Biochemist: The target is a MarR family DNA-binding transcriptional regulator from Treponema.

Target sequence: MIYDQNSILSLISHIHSQSQNFLQKKLSALGLTKLATSHGNILFCLSRTKSLSLSELSQKINRDKSTTTALVKKLEQSGLVEQKKDPHDSRKKQIQLTQKGSQYNEKTNDLSNELMQNSWKNFTVQEKTQLVSLLNKLSANLEE

Starting minibinder: SADDLMKEIFQLMSKAEDLFEEYKKDPKKDGKKLKKQIRKTLKKVKKKRREVFKTYPETVEKDGYIAFDLLQFGIVSEIILKEINQ

Folding the sequences together gives this model.
């Protein structure tokens, strides 16, 4: 299919679909698409704070403690988090990323970098700058 | 902040996923109402995702957790929409 200025929006939609398909395939191959976004919320919180109690996680993700417990258990079963006793209160447990869970961030960065490298293949610095500038101009024209 | 916007998107995604699970249990009961609520919620997700890209482009580029979660939000949203639109 040949795109031109009369089909620019179709071209943009096609490029968007291509990038989504690339990322979906790579994430599926890594087994990362089988988690709910609430699991992702916990991993995000633990990326910001090394160790959090169940109570602190429940508050941060705005879910009740029973739901949070089930989410943490799934992540623990997947090897992404671990629970350890709080050294200052043995009745409480602290939840933190495992090494596998920490590598999660590195793998997502690698995928993002791979997509960007493929996207810019055979582009000069000037071509990259001009394309971004023109796309921002188009985006601004379409704002309400 | 970028983290505050991410928290908002996580709440919207949690709502959409909960509604989607309810829809799947009995699509014929309240199905039109649930589909409408899901679409409305995911439209808000799309708007907030665009806000993160627009307001914090360097953070999205450099923070692998934010970049990945924004991607996951998009993928999950498209899967849900495809399922309810069949």
């Amino acid at each position: 299919m040949i795109y031109d200025q009369n089909s620019i929006l179709s071209l943009i939609s096609h490029i968007h679909s291509q990038s989504q398909n690339f990322l979906q395939k790579k994430l599926s191959a890594l087994g990362l698409t089988k988690l709910a976004t609430s699991h992702g919320n916990i991993l995000f919180c633990l990326s910001r704070t090394k160790s959090l109690s169940l109570s602190e996680l429940s508050q941060k993700i705005n879910r009740d403690k029973s739901t949070t417990t089930a989410l943490v258990k799934k992540l623990e079963q997947s090897g992404l988090v671990e629970q350890k006793k709080d050294p200052h209160d043995s009745r409480k447990k602290q939840i933190q990323l495992t090494q596998k869970g920490s590598q999660y961030n590195e793998k997502t960065n690698d995928l993002s970098n791979e997509l960007m490298q493929n996207s810019w293949k055979n582009f000069t610095v000037q071509e990259k700058t001009q394309l971004v500038s023109l796309l921002n101009k188009l985006s601004a024209n379409l704002e309400e | 902040s970028a983290d505050d916007l991410m928290k908002e998107i996580f709440q919207l995604m949690s709502k959409a996923e909960d509604l989607f699970e309810e829809y799947k249990k009995d699509p014929k009961k309240d199905g039109k109402k649930l589909k409408k609520q899901i679409r409305k919620t995911l439209k808000k997700v799309k708007k907030k995702r665009r806000e993160v890209f627009k307001t914090y482009p360097e953070t999205v580029e450099k923070d692998g957790y934010i970049a990945f979660d924004l991607l996951q939000f998009g993928i999950v949203s498209e899967i849900i929409l495809k399922e309810i639109n069949q």

Structural biologist: The structures and the effects on binding are all computed, and none has been tested by experiment.

Biochemist: What does the binder mutation E17R do?

Structural biologist: E17, on helix 1, rests against target T37 and hydrogen-bonds to its backbone and side chain. The mutant is a far poorer predicted binder, so the starting design remains our template, the best design so far. The mutant cannot be placed reliably on the target, but arginine probably fails to replace glutamate as a hydrogen-bond acceptor.

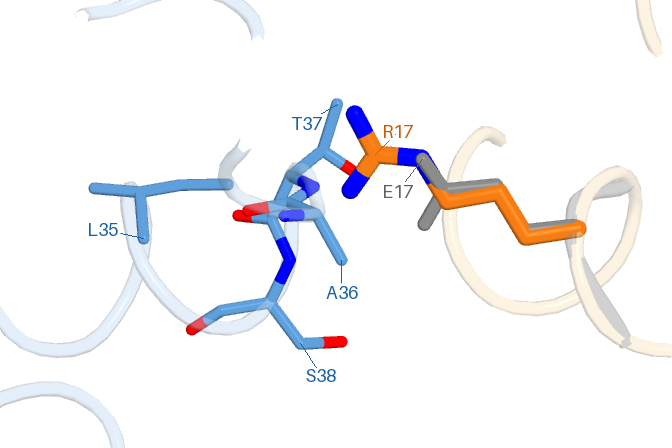
E17R is overlaid on the template's pose near target T37 and S38, with the old side chain gray, the new one orange and target residues blue. Only one of the repeated predictions is pictured each time, with dashes for its possible hydrogen bonds; the text goes by what most predictions agree on, which may be fewer bonds.

Biochemist: What about K7Q, on the same helix?

Structural biologist: K7 has no consistent partner on the target. Glutamine makes a better predicted binder, and this mutant becomes the template. Q7 hydrogen-bonds to target N41, suggesting that a neutral amide suits this spot better than a long, charged side chain. Elsewhere, binder F73 loses contact with target T37.

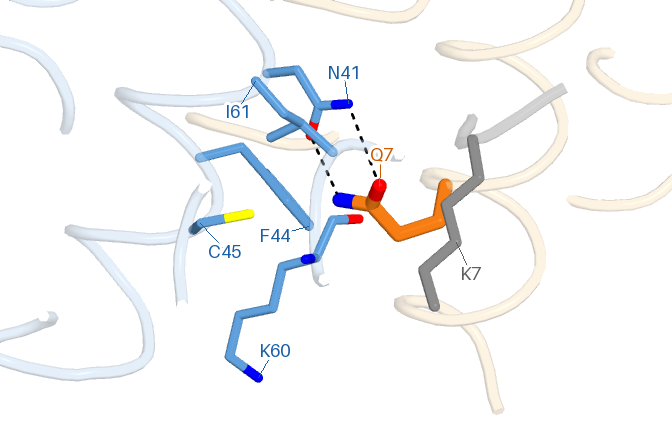
K7Q is shown with target N41, F44 and I61.

Biochemist: How does F10H fare?

Structural biologist: F10, on helix 1, lies across target T37, G40, N41 and F44. The result is a poorer predicted binder. Of those partners, histidine keeps only N41, and new contacts along binder helix 4 do not compensate. Its smaller, more polar ring probably covers the patch less well.

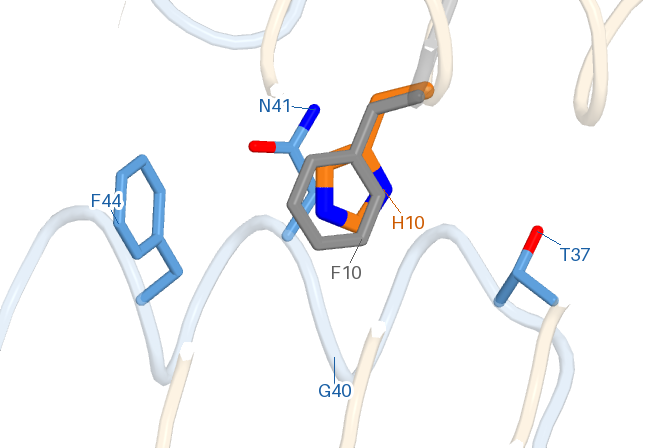
F10H appears beside target T37, G40, N41 and F44.

Biochemist: And F10T?

Structural biologist: This replaces the same ring on the same patch, and gives a far poorer predicted binder. No dependable bound arrangement emerges, so I can only infer that threonine is too short to span that surface.

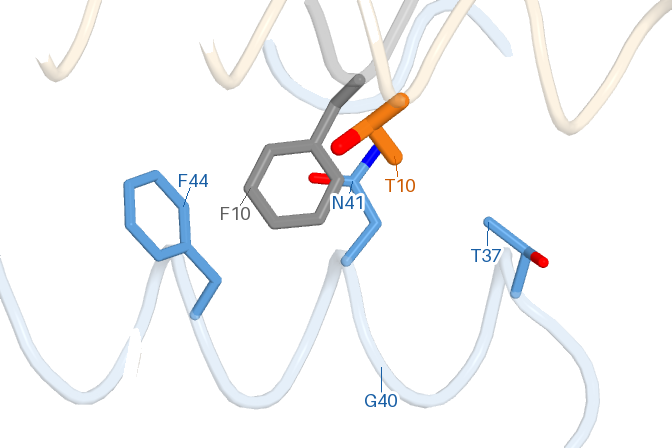
Target T37, G40, N41 and F44 are drawn around F10T.

Biochemist: What happens with D69Y?

Structural biologist: D69, on helix 4, only grazes target F44. With tyrosine the design is a better predicted binder, so D69Y joins K7Q in the template. Y69 sits against target G40 and F44 and hydrogen-bonds to the G40 backbone. Glycine leaves the target's main chain exposed, which likely gives the ring room and the hydroxyl a partner.

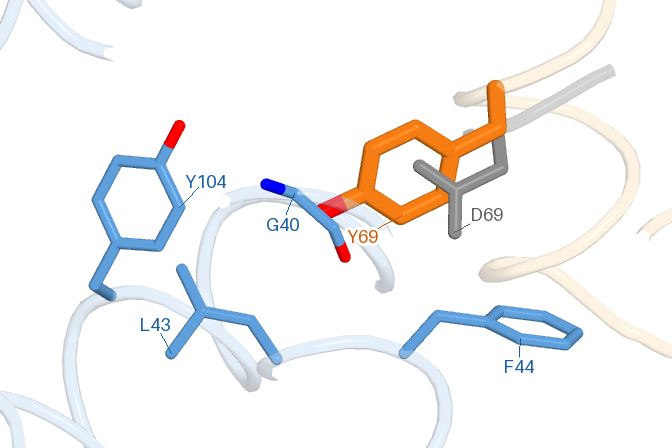
D69Y is shown with target G40, L43, F44 and Y104.

Biochemist: Further along helix 4, what about I75Q?

Structural biologist: I75 leans on target Q20 and L23. This mutant is a comparable predicted binder, and the template keeps isoleucine. Glutamine still touches Q20 but trades the L23 contact for a hydrogen bond to target Q24, perhaps an even exchange.

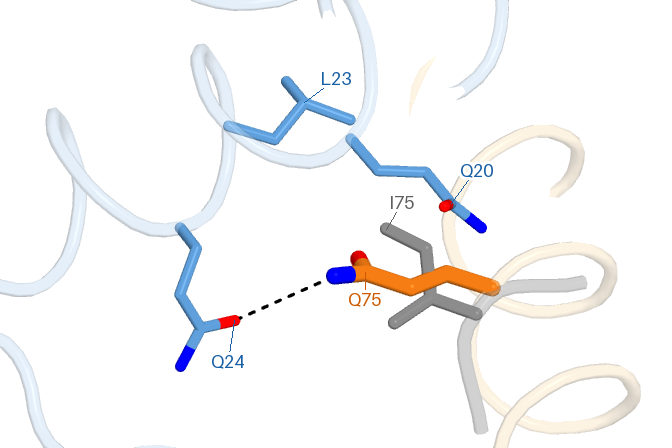
I75Q appears with target Q20, L23 and Q24.

Biochemist: What does G64A do?

Structural biologist: G64, at the start of helix 4, hydrogen-bonds through its backbone to target N109. Adding a methyl group yields a poorer predicted binder. Alanine touches N109 but loses the hydrogen bond, possibly because the methyl prevents a close approach.

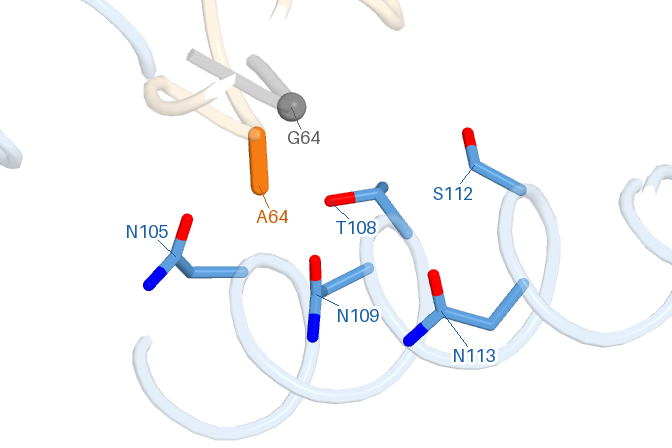
G64A is drawn near target N105, N109 and S112.

Biochemist: And F68Q?

Structural biologist: F68, on helix 4, nestles against target L27 and T108. The mutant is a poorer predicted binder. Glutamine retains T108 and hydrogen-bonds to target Y104, but gives up L27, and the hydrogen bond between binder Q11 and target N62 also disappears. A polar amide seems a weak substitute for the ring's nonpolar packing.

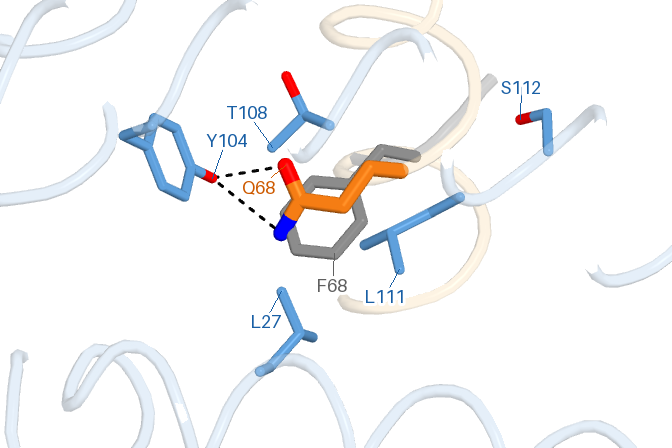
F68Q is shown among target L27, Y104 and T108.

Biochemist: Back at position 75, how does I75V compare?

Structural biologist: Again the isoleucine against target Q20 and L23 is replaced. As a predicted binder the mutant is about equal to the template, which stays unchanged. Valine meets target L23, Q24 and L27, while binder E78 loses its hydrogen bond to Q20. Taken with I75Q, this suggests a tolerant position.

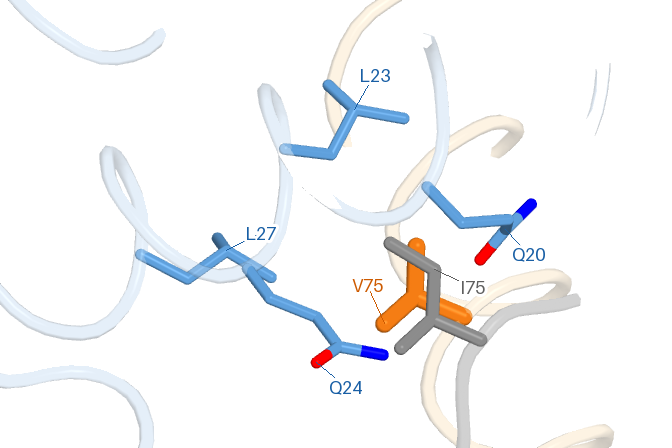
I75V appears beside target Q20, L23, Q24 and L27.

Biochemist: What about E78L?

Structural biologist: E78, on helix 4, lies against target H16 and hydrogen-bonds to both H16 and Q20. Leucine makes a poorer predicted binder. It still touches H16, but its side chain cannot form hydrogen bonds, which probably accounts for the decline. The salt bridge from binder D18 to target R63 is lost too.

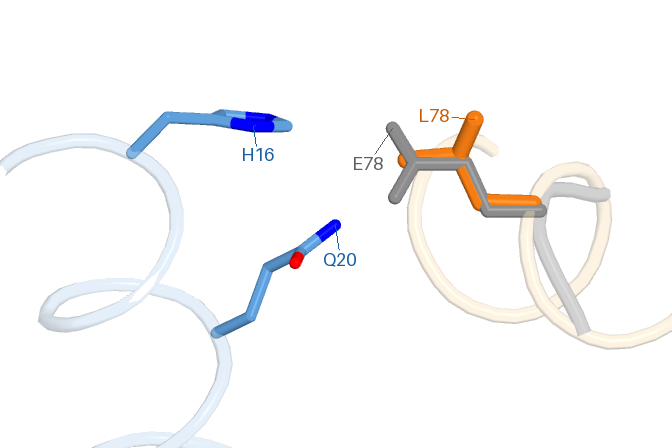
E78L is drawn with target H16 and Q20.

Biochemist: How does S14T turn out?

Structural biologist: In the current template, S14 on helix 1 hydrogen-bonds to target S38. The mutant is neither a better nor a poorer predicted binder, and is not carried forward. Threonine keeps that bond, so either hydroxyl seems to serve. Binder D18 again loses its bridge to target R63, here without evident cost.

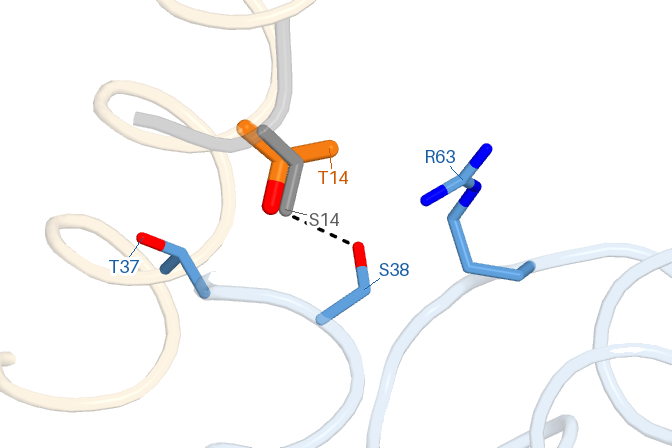
S14T is shown near target T37, S38 and R63.

Biochemist: And Q72V?

Structural biologist: Q72, on helix 4, now just brushes target L27. Valine gives a similar predicted binder, so glutamine stays. V72 settles against L27 and binder F73 regains target T37, while binder I75 leaves target Q20. These changes may cancel out.

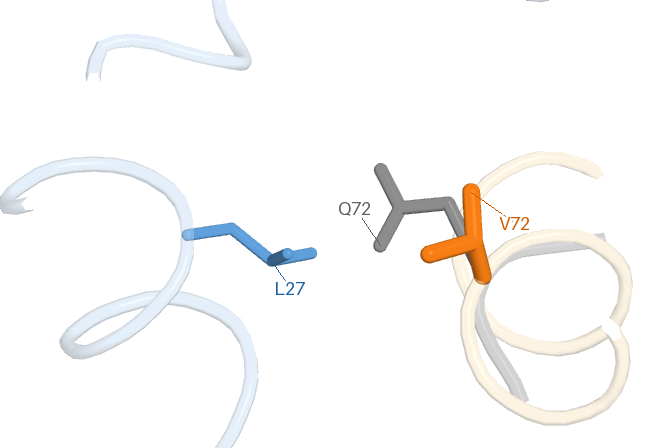
Q72V appears next to target L27.

Biochemist: What is the effect of D3G?

Structural biologist: D3, early in helix 1, touches target F44 and forms a salt bridge with target R48. A poorer predicted binder results. Glycine holds no lasting contact with the target, so the likely cost is the lost charge pair and packing, perhaps along with a looser helix.

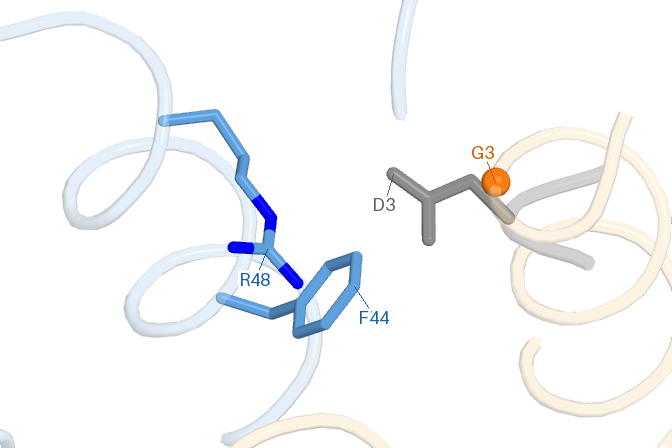
D3G is drawn with target F44 and R48.

Biochemist: What about F10L?

Structural biologist: F10 still covers target T37, G40, N41 and F44. With leucine, the design is a far poorer predicted binder. L10 reaches only N41 and F44, and among other shifts, binder Q7 and Q11 lose their hydrogen bonds to target N41 and N62, respectively. Since histidine costs less than leucine or threonine, a broad, flat ring seems to matter more than hydrophobicity alone.

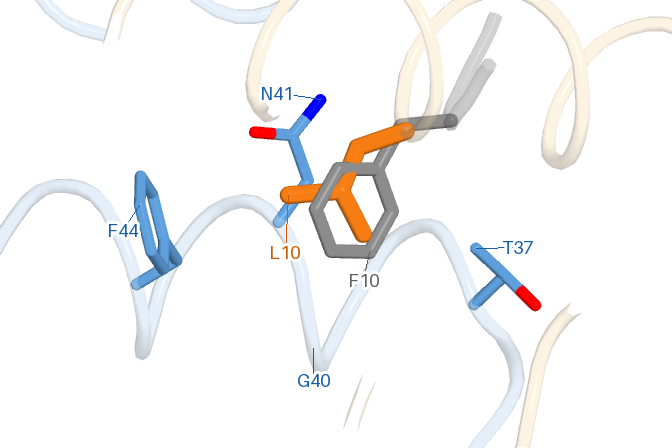
F10L is shown against target T37, G40, N41 and F44.

Biochemist: How does E17R behave with K7Q and D69Y in place?

Structural biologist: E17 has the same packing and hydrogen bonds with target T37 as before. Once more the mutant is a far poorer predicted binder. Arginine scarcely reaches T37, and binder F10 loses that residue too. A new hydrogen bond from binder S14 to target R63 apparently cannot replace the glutamate anchor.

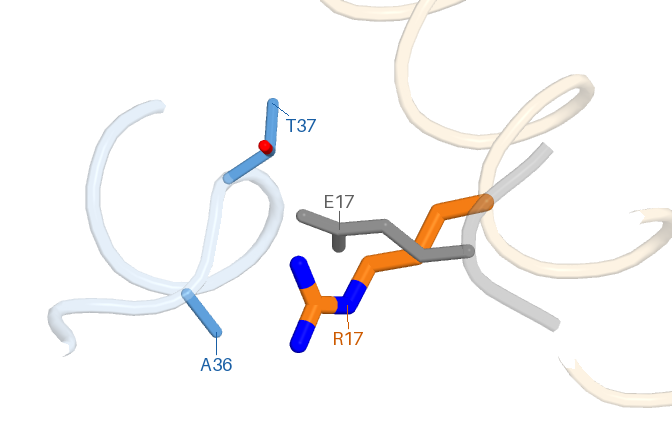
E17R appears beside target A36 and T37.

Biochemist: What does Y65L do?

Structural biologist: Y65, on helix 4, contacts target F44, S47, N105 and N109. This mutant is a better predicted binder and becomes the template. Leucine stays against F44 and N105, and its backbone hydrogen-bonds to N109. Binder D3 also gains packing against target R48, as does binder Q11 against target I61. The smaller side chain may let both helices seat more snugly.

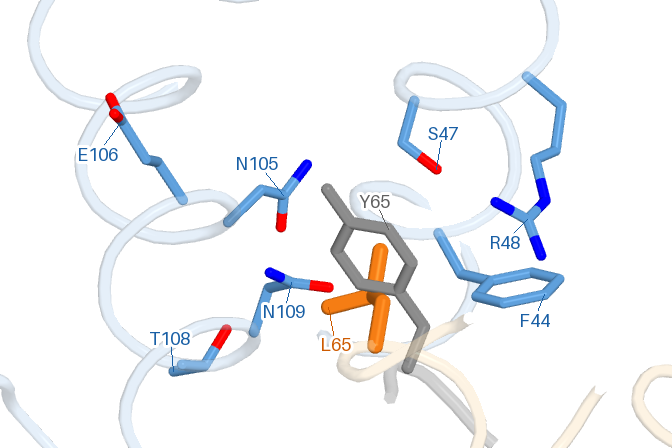
Y65L is drawn among target F44, S47, N105 and N109.

Biochemist: Which design ranks highest overall?

Structural biologist: K7Q+D69Y+Y65L, a far better predicted binder than the starting design.

Its sequence is: SADDLMQEIFQLMSKAEDLFEEYKKDPKKDGKKLKKQIRKTLKKVKKKRREVFKTYPETVEKDGLIAFYLLQFGIVSEIILKEINQ

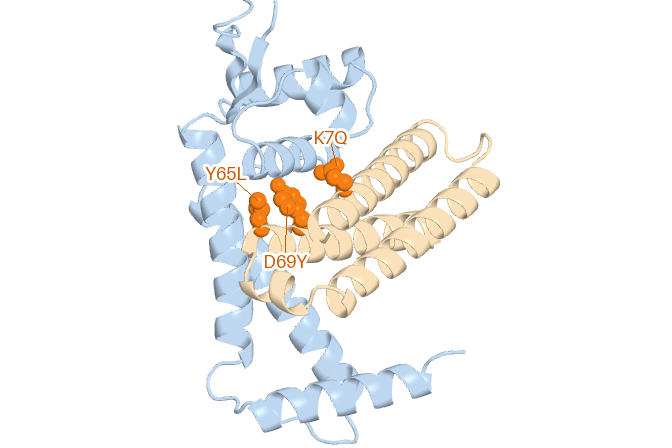
The whole final complex has the target in pale blue and the binder in pale orange, with the side chains from K7Q+D69Y+Y65L as orange spheres.

Biochemist: So what does this target want from a binder?

Structural biologist: The predictions favor helices 1 and 4 working together along the target stretch from T37 to F44. On helix 1, the most sensitive positions tested are 10, which wants phenylalanine's broad ring, and 17, where glutamate hydrogen-bonds to target T37. Glutamine at 7 for target N41 and aspartate at 3 for target R48 support them.

On helix 4, they favor glycine at 64 and leucine at 65 near target N109, phenylalanine at 68 against target L27, tyrosine at 69 over target G40 and F44, and glutamate at 78 for target H16 and Q20. Binder positions 14, 72 and 75 accept the substitutions tried, without gain.

For predicted binding, avoid reversing the charge at 17, shrinking or removing the ring at 10, adding bulk at 64, putting a polar amide at 68, or removing the carboxylates at 3 and 78.